# Nanobody substitutions against a clostridial ribonuclease P protein

A helical tyrosine, with a second tyrosine beside it and a strand edge just beyond, marks the site studied here on the ribonuclease P protein component from Clostridia. The binder is a nanobody. All structures and binding outcomes below come from computation, not experiment.

Target sequence: MQLLPRRFRLKKKGDFKKTYYQGKSLANSYLVLYSFKRPENKESRLGFSVSKKVGKAVERNKIKRRLREAAKLHLHELKVPFDIIFIARPKIKGISFSDVEKNMVALLQRAHLLKKDE

Starting design: EVQLLESGGGLVQAGDSLRLSCAASGRTFSVITMGWFRQAPGKEREFVAAINLAIDSTYYADSVKGRFTISRDNAKNTVYLQMNSLKPEDTAIYYCAALGENFRGRSVGPSSVAYWGQGTQVTVSS

Predicted starting complex, target first:
């Protein structure tokens, strides 16, 4: 499993809070996406959360890793400079990696966060 | 399209407690934040309380902090407003509200609401 490079990671609690409170949000049945423009940054940063309703810590960590892996596949397609948070909803339990990626990309497209805007 | 159905309103005396319920149905996945507004006679609708269903954050108007508690039922698409230590000035029609996908944090005026319930009357007599 490949980790996101440090420069692409949203880590600070304050940065998560700012993104939740001042950013835009979109959702589908599986994911919630929050985004917030950070003009001072050179890169977009990714954060991941999993609803406690999904399951126990082991299961939530597995889902979080799948979110990171899916997001990494599209990292170079992201518009910059945004802080972007994905929150996994309970329905994500049991779906395939391909479906996770599909739903993530769909939200990025709806949010106009991909460099090739459709 | 989301439908919101309130229940639990009524006539009570000052100091009493009352619990409002709001059940959401329809395309509920688009609802990230739910809450309550109220409208007293001759006044505009004002924010009371909200809960962000994605992160479980709660928000309260200053006039109700410490007396009202918003909560959710994880098994149902239902939010609750527990109203304790009710005062005559709490008399109003209470509206359940679903804030849309573009809701931004604590900016909670009526224009932020995507879907309204029908309202339930709460009357607090002295």
């Amino acid at each position: 499993m490949q980790l996101l490079p440090r420069r692409f990671r949203l880590k600070k609690k304050g940065d998560f809070k700012k993104t939740y409170y001042q950013g835009k949000s979109l959702a589908n049945s599986y994911l919630v996406l929050y985004s917030f423009k950070r003009p001072e940054n050179k890169e977009s940063r990714l954060g991941f959360s999993v609803s406690k309703k999904v399951g126990k810590a082991v299961e939530r960590n597995k889902i979080k890793r799948r979110l990171r892996e899916a997001a990494k596949l599209h990292l170079h397609e992201l518009k910059v400079p945004f802080d972007i948070i994905f929150i996994a909803r309970p329905k994500i339990k049991g779906i395939s990696f391909s479906d996770v990626e599909k739903n993530m990309v769909a939200l990025l497209q709806r949010a106009h966060l991909l460099k090739k805007d459709e | 399209e989301v439908q919101l159905l309130e229940s639990g309103g009524g006539l009570v005396q000052a100091g009493d407690s009352l619990r409002l319920s709001c059940a959401a149905s329809g395309r509920t996945f688009s609802v990230i934040t739910m809450g309550w507004f109220r409208q007293a006679p001759g006044k505009e609708r004002e924010f009371v309380a909200a809960i962000n269903l994605a992160i479980d954050s709660t928000y309260y108007a200053d006039s109700v902090k410490g007396r009202f508690t918003i909560s959710r039922d994880n098994a149902k698409n239902t939010v609750y407003l527990q109203m304790n230590s009710l005062k005559p000035e709490d008399t109003a029609i209470y509206y359940c509200a679903a804030l849309g996908e573009n809701f931004r944090g604590r900016s909670v005026g009526p224009s932020s609401v995507a879907y309204w319930g029908q309202g339930t009357q709460v009357t607090v007599s002295s």

Numbering is sequential along each chain rather than following an antibody scheme. Initially, the binder's CDR1 lies near target S25–N28, CDR2 meets Y20, Y21 and Y34, and CDR3 runs along Y21–L26 and reaches R110. Every substitution is made in the binder, on the best design so far.

## N102->L

With N102->L, the binder is predicted to underperform the starting design. The CDR3 asparagine only grazes target S25 and L26. The leucine variant cannot be placed reliably, so contacts offer no explanation.

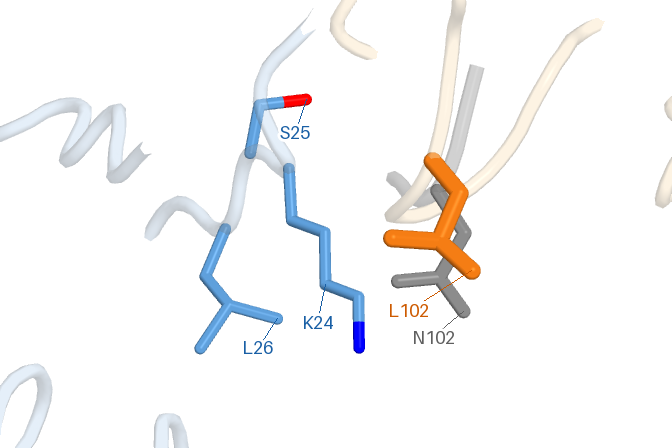
N102->L near target K24, S25 and L26, with the old side chain gray, the new one orange and target residues blue. Here and below, any dashes link polar atoms that lie close in one sampled model; only those that persist from model to model count as bonds in the text.

## N102->K

Per the model, N102->K probably leaves target recognition intact. Lysine makes no consistent contact, suggesting that the asparagine's light contact contributes little here.

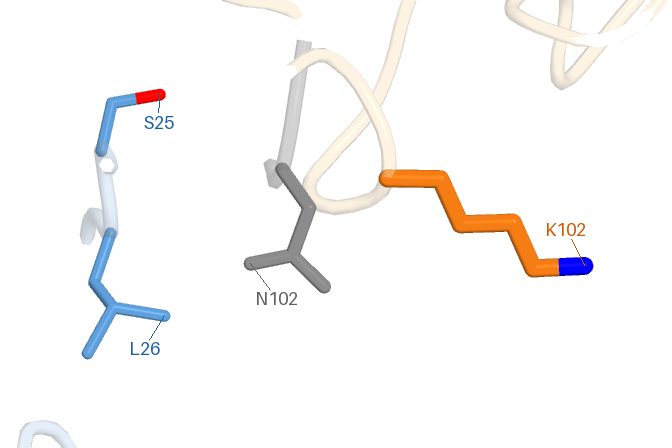
N102->K near target S25 and L26.

## R104->V

Given R104->V, binding is expected to roughly equal that of the starting design. The CDR3 arginine rests against target K24, whereas valine merely brushes Y21, Q22 and G23. Relief from neighboring positive charges may offset the lost contact.

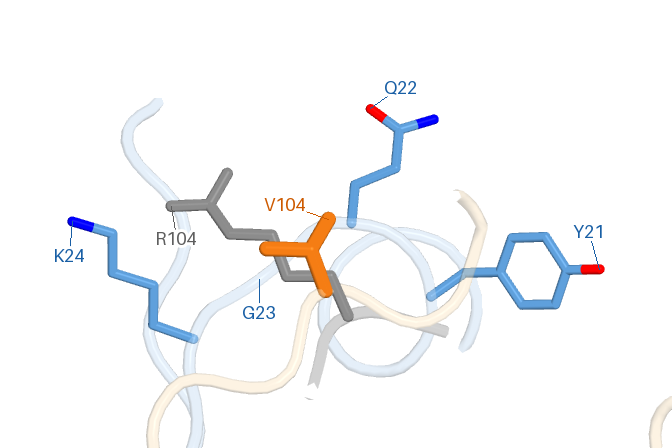
R104->V beside target Y21, Q22, G23 and K24.

## I55->W

The I55->W variant is dropped, with far weaker predicted binding. The CDR2 isoleucine sits against target Y20, while the tryptophan variant has no dependable placement. Its large ring may not fit.

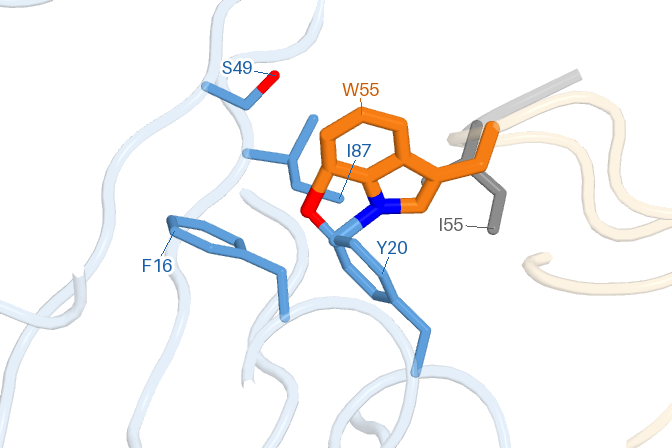
I55->W among target F16, Y20, S49 and I87.

## G105->I

G105->I appears highly beneficial to predicted binding and is carried forward. Isoleucine keeps this CDR3 position's backbone hydrogen bond with target Y21 and adds a nonpolar side chain against that tyrosine, which plausibly steadies the loop.

Elsewhere, binder N102 gains a backbone hydrogen bond with target S25, and I55 reaches target I87. Binder I32 exchanges target S25 for V32, and binder F29 leaves target N28.

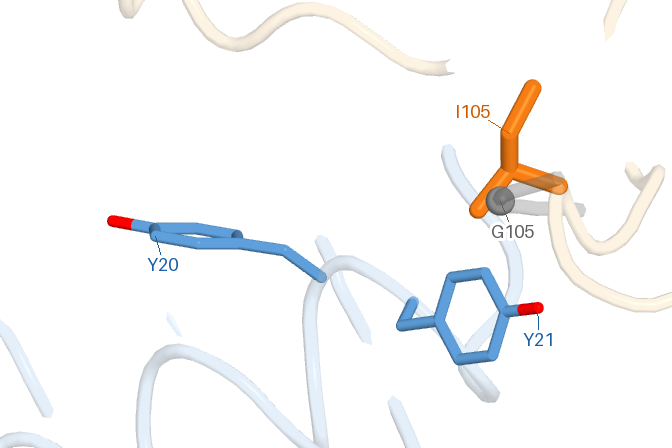
G105->I beside target Y20 and Y21.

## R104->Y

With R104->Y, the binder is predicted to greatly underperform the best design so far. Arginine now hydrogen-bonds to the target Q22 backbone and lies along Q22 and K24. The tyrosine variant cannot be positioned with confidence, leaving the cause uncertain.

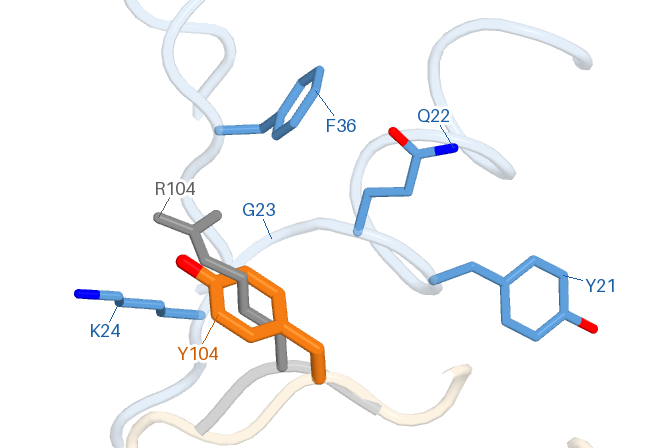
R104->Y near target Y21–K24 and F36.

## A54->T + Y59->F

Per the model, A54->T + Y59->F probably impairs recognition severely. In CDR2, threonine presses against target S51 and I87, which alanine only skims, while phenylalanine retains the contact with target Y21. Crowding or the missing hydroxyl could be responsible, but the effects cannot be separated.

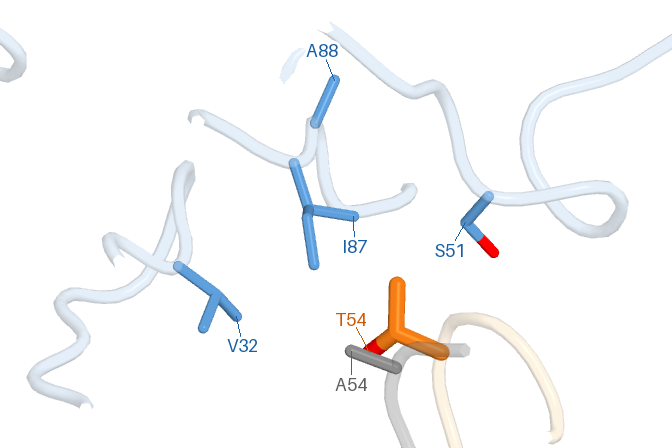
A54->T among target V32, S51, I87 and A88.

## N52->D + N102->L

Given N52->D + N102->L, the variant is expected to bind better than the best design so far, and both substitutions are retained. Aspartate preserves the CDR2 hydrogen bond to target Y34. Leucine, like the asparagine it replaces, bonds through its backbone with target S25 and contacts L26. Binder I32 gains target S25 and L26, and framework N74 gains a backbone hydrogen bond to target K53.

Leucine plausibly suits the nonpolar L26 now that this position lies against it. However, N102->L alone fared worse in the starting design, and neither substitution can take sole credit.

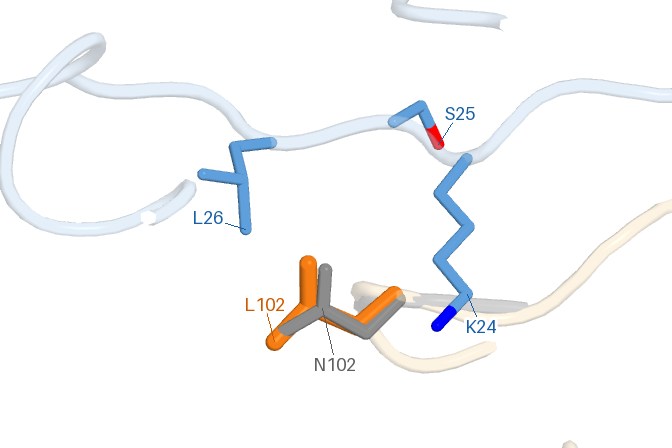
N102->L beside target K24, S25 and L26.

## I55->Q

The I55->Q variant brings no clear predicted gain or loss and is not adopted. Glutamine maintains contact with target Y20 and also meets I87, while binder A54 reaches target V32. A flexible polar side chain of moderate size seems acceptable here.

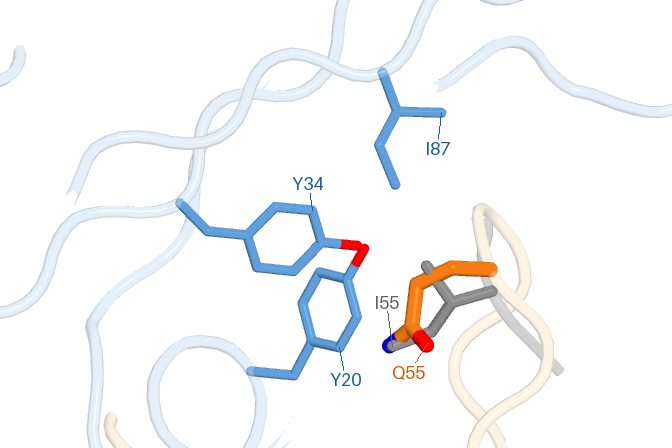
I55->Q among target Y20, Y34 and I87.

## E101->L

E101->L appears highly detrimental to predicted binding. The CDR3 glutamate contacts target L26, hydrogen-bonds to the A27 backbone and forms a salt bridge with R110. Leucine keeps only the L26 contact, so the lost polar interactions probably explain the decline.

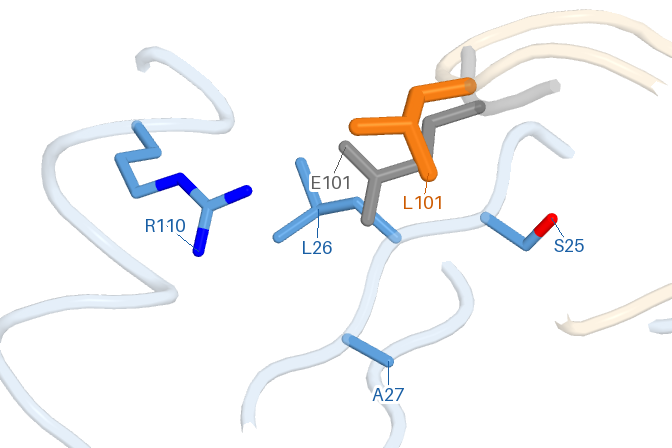
E101->L near target S25, L26, A27 and R110.

## R104->Y with D52 and L102

With R104->Y in this newer background, the binder is predicted to greatly underperform the best design so far. Tyrosine lies against target G23 and K24 but loses arginine's bond to the Q22 backbone. Hydrogen bonds from binder E101 to target A27, and from binder R106 to target Y21 and Q22, also disappear. The rigid ring may disturb the surrounding loop.

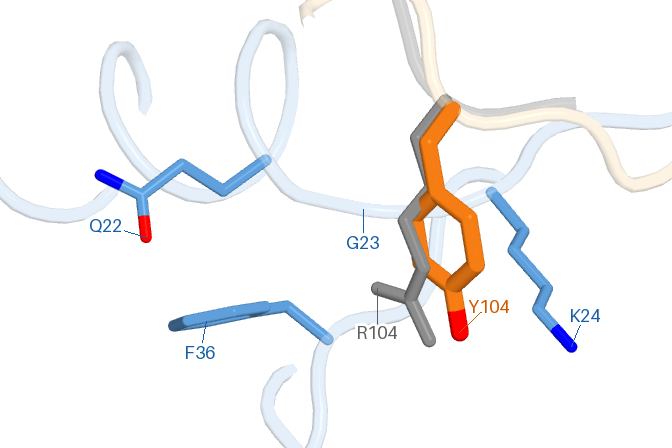
R104->Y near target Q22, G23, K24 and F36.

## E101->Y

Per the model, E101->Y probably impairs recognition. Tyrosine covers target L26 and A27 but forms neither the A27 hydrogen bond nor the R110 salt bridge, and binder N74 loses its bond to target K53. The added contact may explain why it costs less than leucine.

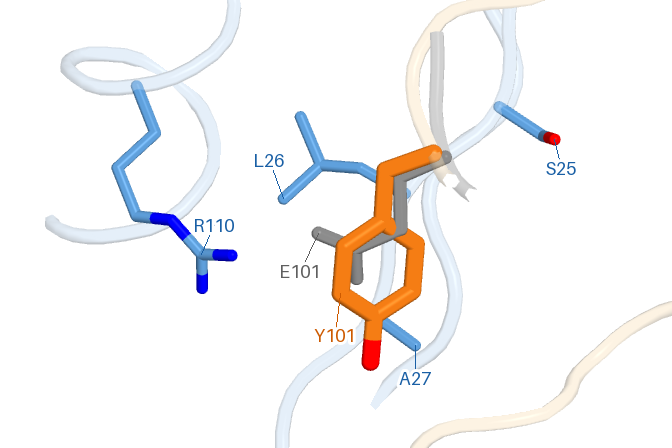
E101->Y near target S25, L26, A27 and R110.

## F29->S + Y59->F

Given F29->S + Y59->F, binding is expected to fall short of the best design so far. The CDR1 serine keeps the backbone hydrogen bond to target R89 and touches the target's own S29, while phenylalanine stays against target Y21. Binder S57 gains a hydrogen bond to Y21, but binder E101 and R106 lose theirs to target A27, Y21 and Q22. These CDR3 losses may dominate, though neither substitution is tested alone.

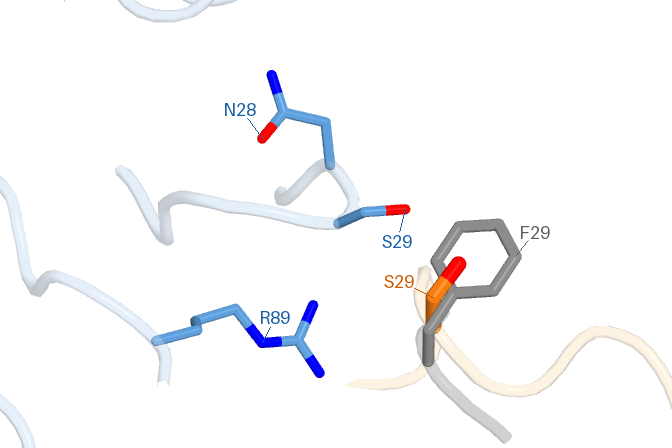
Binder F29->S near target N28, S29 and R89.

## Y59->R

The Y59->R variant is discarded, with much weaker predicted binding. Arginine scarcely reaches target Y21, suggesting that the contact between aromatic residues matters. Binder L102 gains target A111, but binder E101 and R106 lose hydrogen bonds to target A27 and Q22.

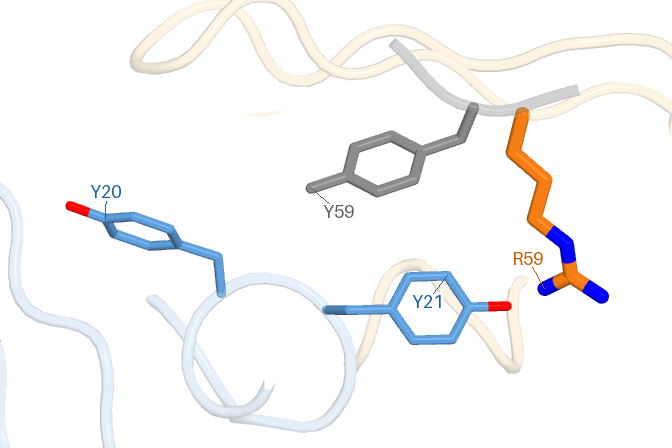
Y59->R beside target Y20 and Y21.

## D52->I

D52->I appears beneficial to predicted binding and is carried forward. Isoleucine gives up the hydrogen bond to target Y34 and nestles against both Y20 and Y34, while binder N74 settles against target K53. Nonpolar contact with these tyrosines seems worth more than the bond.

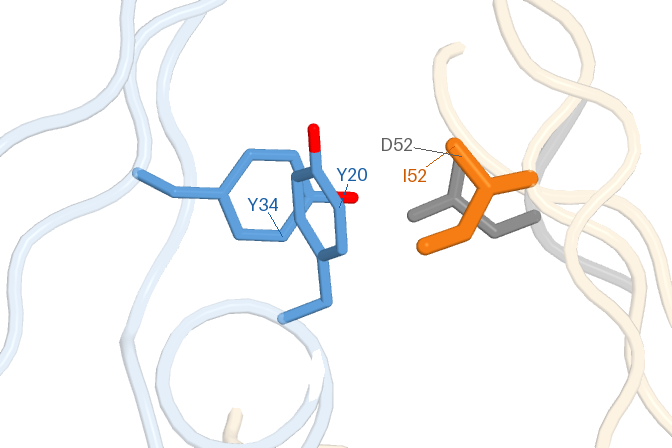
D52->I beside target Y20 and Y34.

## F29->Y

With F29->Y, the binder is predicted to perform like the best design so far, which stays unchanged. Both residues bond to target R89 through the backbone, so the added hydroxyl probably matters little.

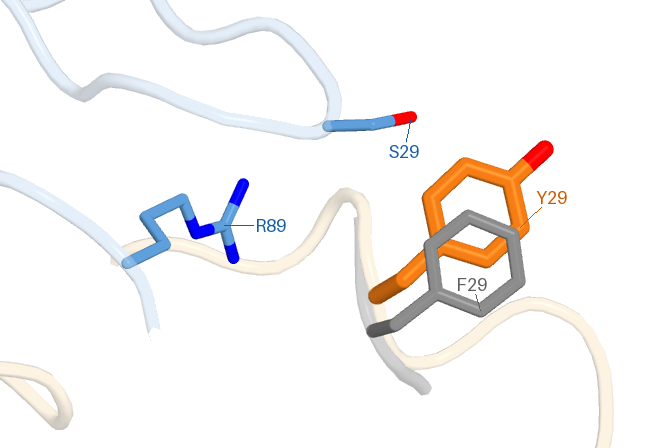
Binder F29->Y near target S29 and R89.

## L102->V + I105->D

Per the model, L102->V + I105->D probably damages recognition greatly. Valine only grazes target S25, losing the backbone bond and the L26 contact. Aspartate loses both interactions with target Y21 and just brushes K24. The binder shifts, gaining contacts with target Y21, S49 and S51 outside CDR3, while binder E101 and R104 lose their bonds to target A27 and Q22. CDR3 seems dislodged, but either substitution could be responsible.

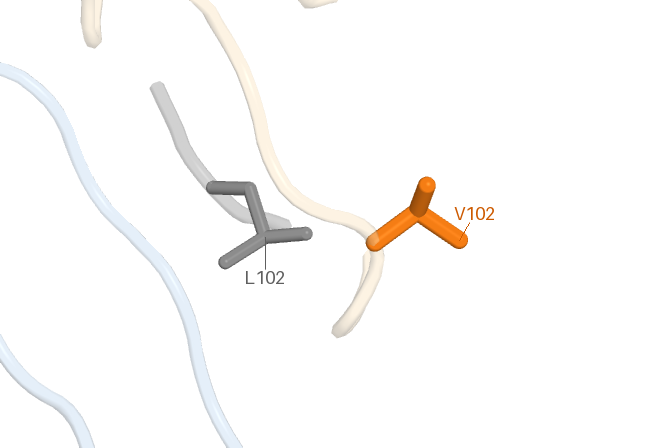
L102->V with the old binder overlaid on the new pose and no target residue close enough to draw.

## I55->V

Given I55->V, binding is expected to fall far short of the best design so far. Valine still touches target Y20 and I87, so its own contacts do not explain the result. Binder S57 and Y59 gain target Y20 and K17, respectively, while binder I32 loses target S25 and L26, and N74 loses target K53. The shorter side chain may alter how the binder sits.

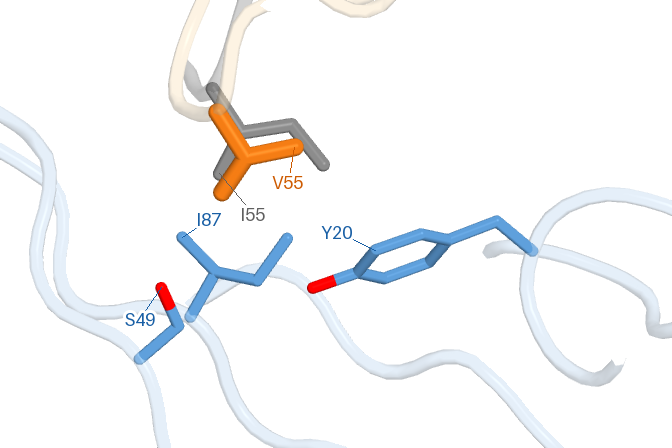
I55->V among target Y20, S49 and I87.

## The final design

The best design overall carries N52->I (by way of aspartate), N102->L and G105->I. It is predicted to bind far better than the starting design, with a confidently modelled interface.

Final sequence: EVQLLESGGGLVQAGDSLRLSCAASGRTFSVITMGWFRQAPGKEREFVAAIILAIDSTYYADSVKGRFTISRDNAKNTVYLQMNSLKPEDTAIYYCAALGELFRIRSVGPSSVAYWGQGTQVTVSS

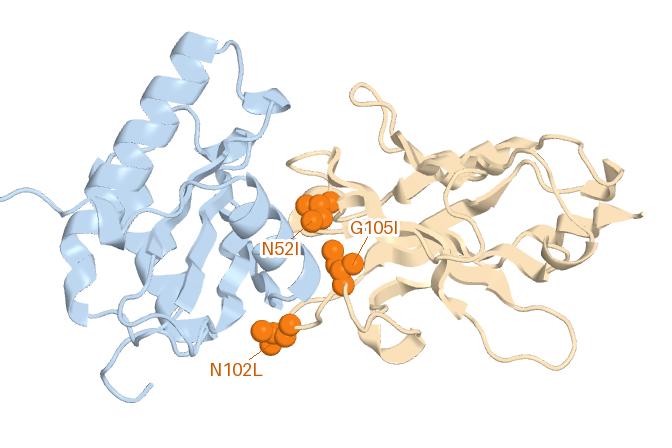
The final complex, with the target pale blue, the binder pale orange and side chains that differ from the start as orange spheres.

## What the predictions favor

The predictions favor nonpolar contact with the target's tyrosines: binder I105 and Y59 against Y21, I52 against Y20 and Y34, and isoleucine or glutamine at 55 against Y20 and I87.

They also favor a CDR3 held by hydrogen bonds along target Y21–A27, with glutamate at 101 pairing with R110 and arginine at 104 bonding to the Q22 backbone. Binder L102 fits against target L26, though its benefit is not isolated. In CDR1, I32 covers target S25–A27 and V32, while position 29 bonds to target R89 through its backbone and accepts either phenylalanine or tyrosine.

The modelled results argue against tryptophan or valine at binder position 55, arginine at 59, leucine or tyrosine at 101, and tyrosine at 104. Y59->F and I105->D appear only in unfavorable pairs, so their individual costs remain unknown.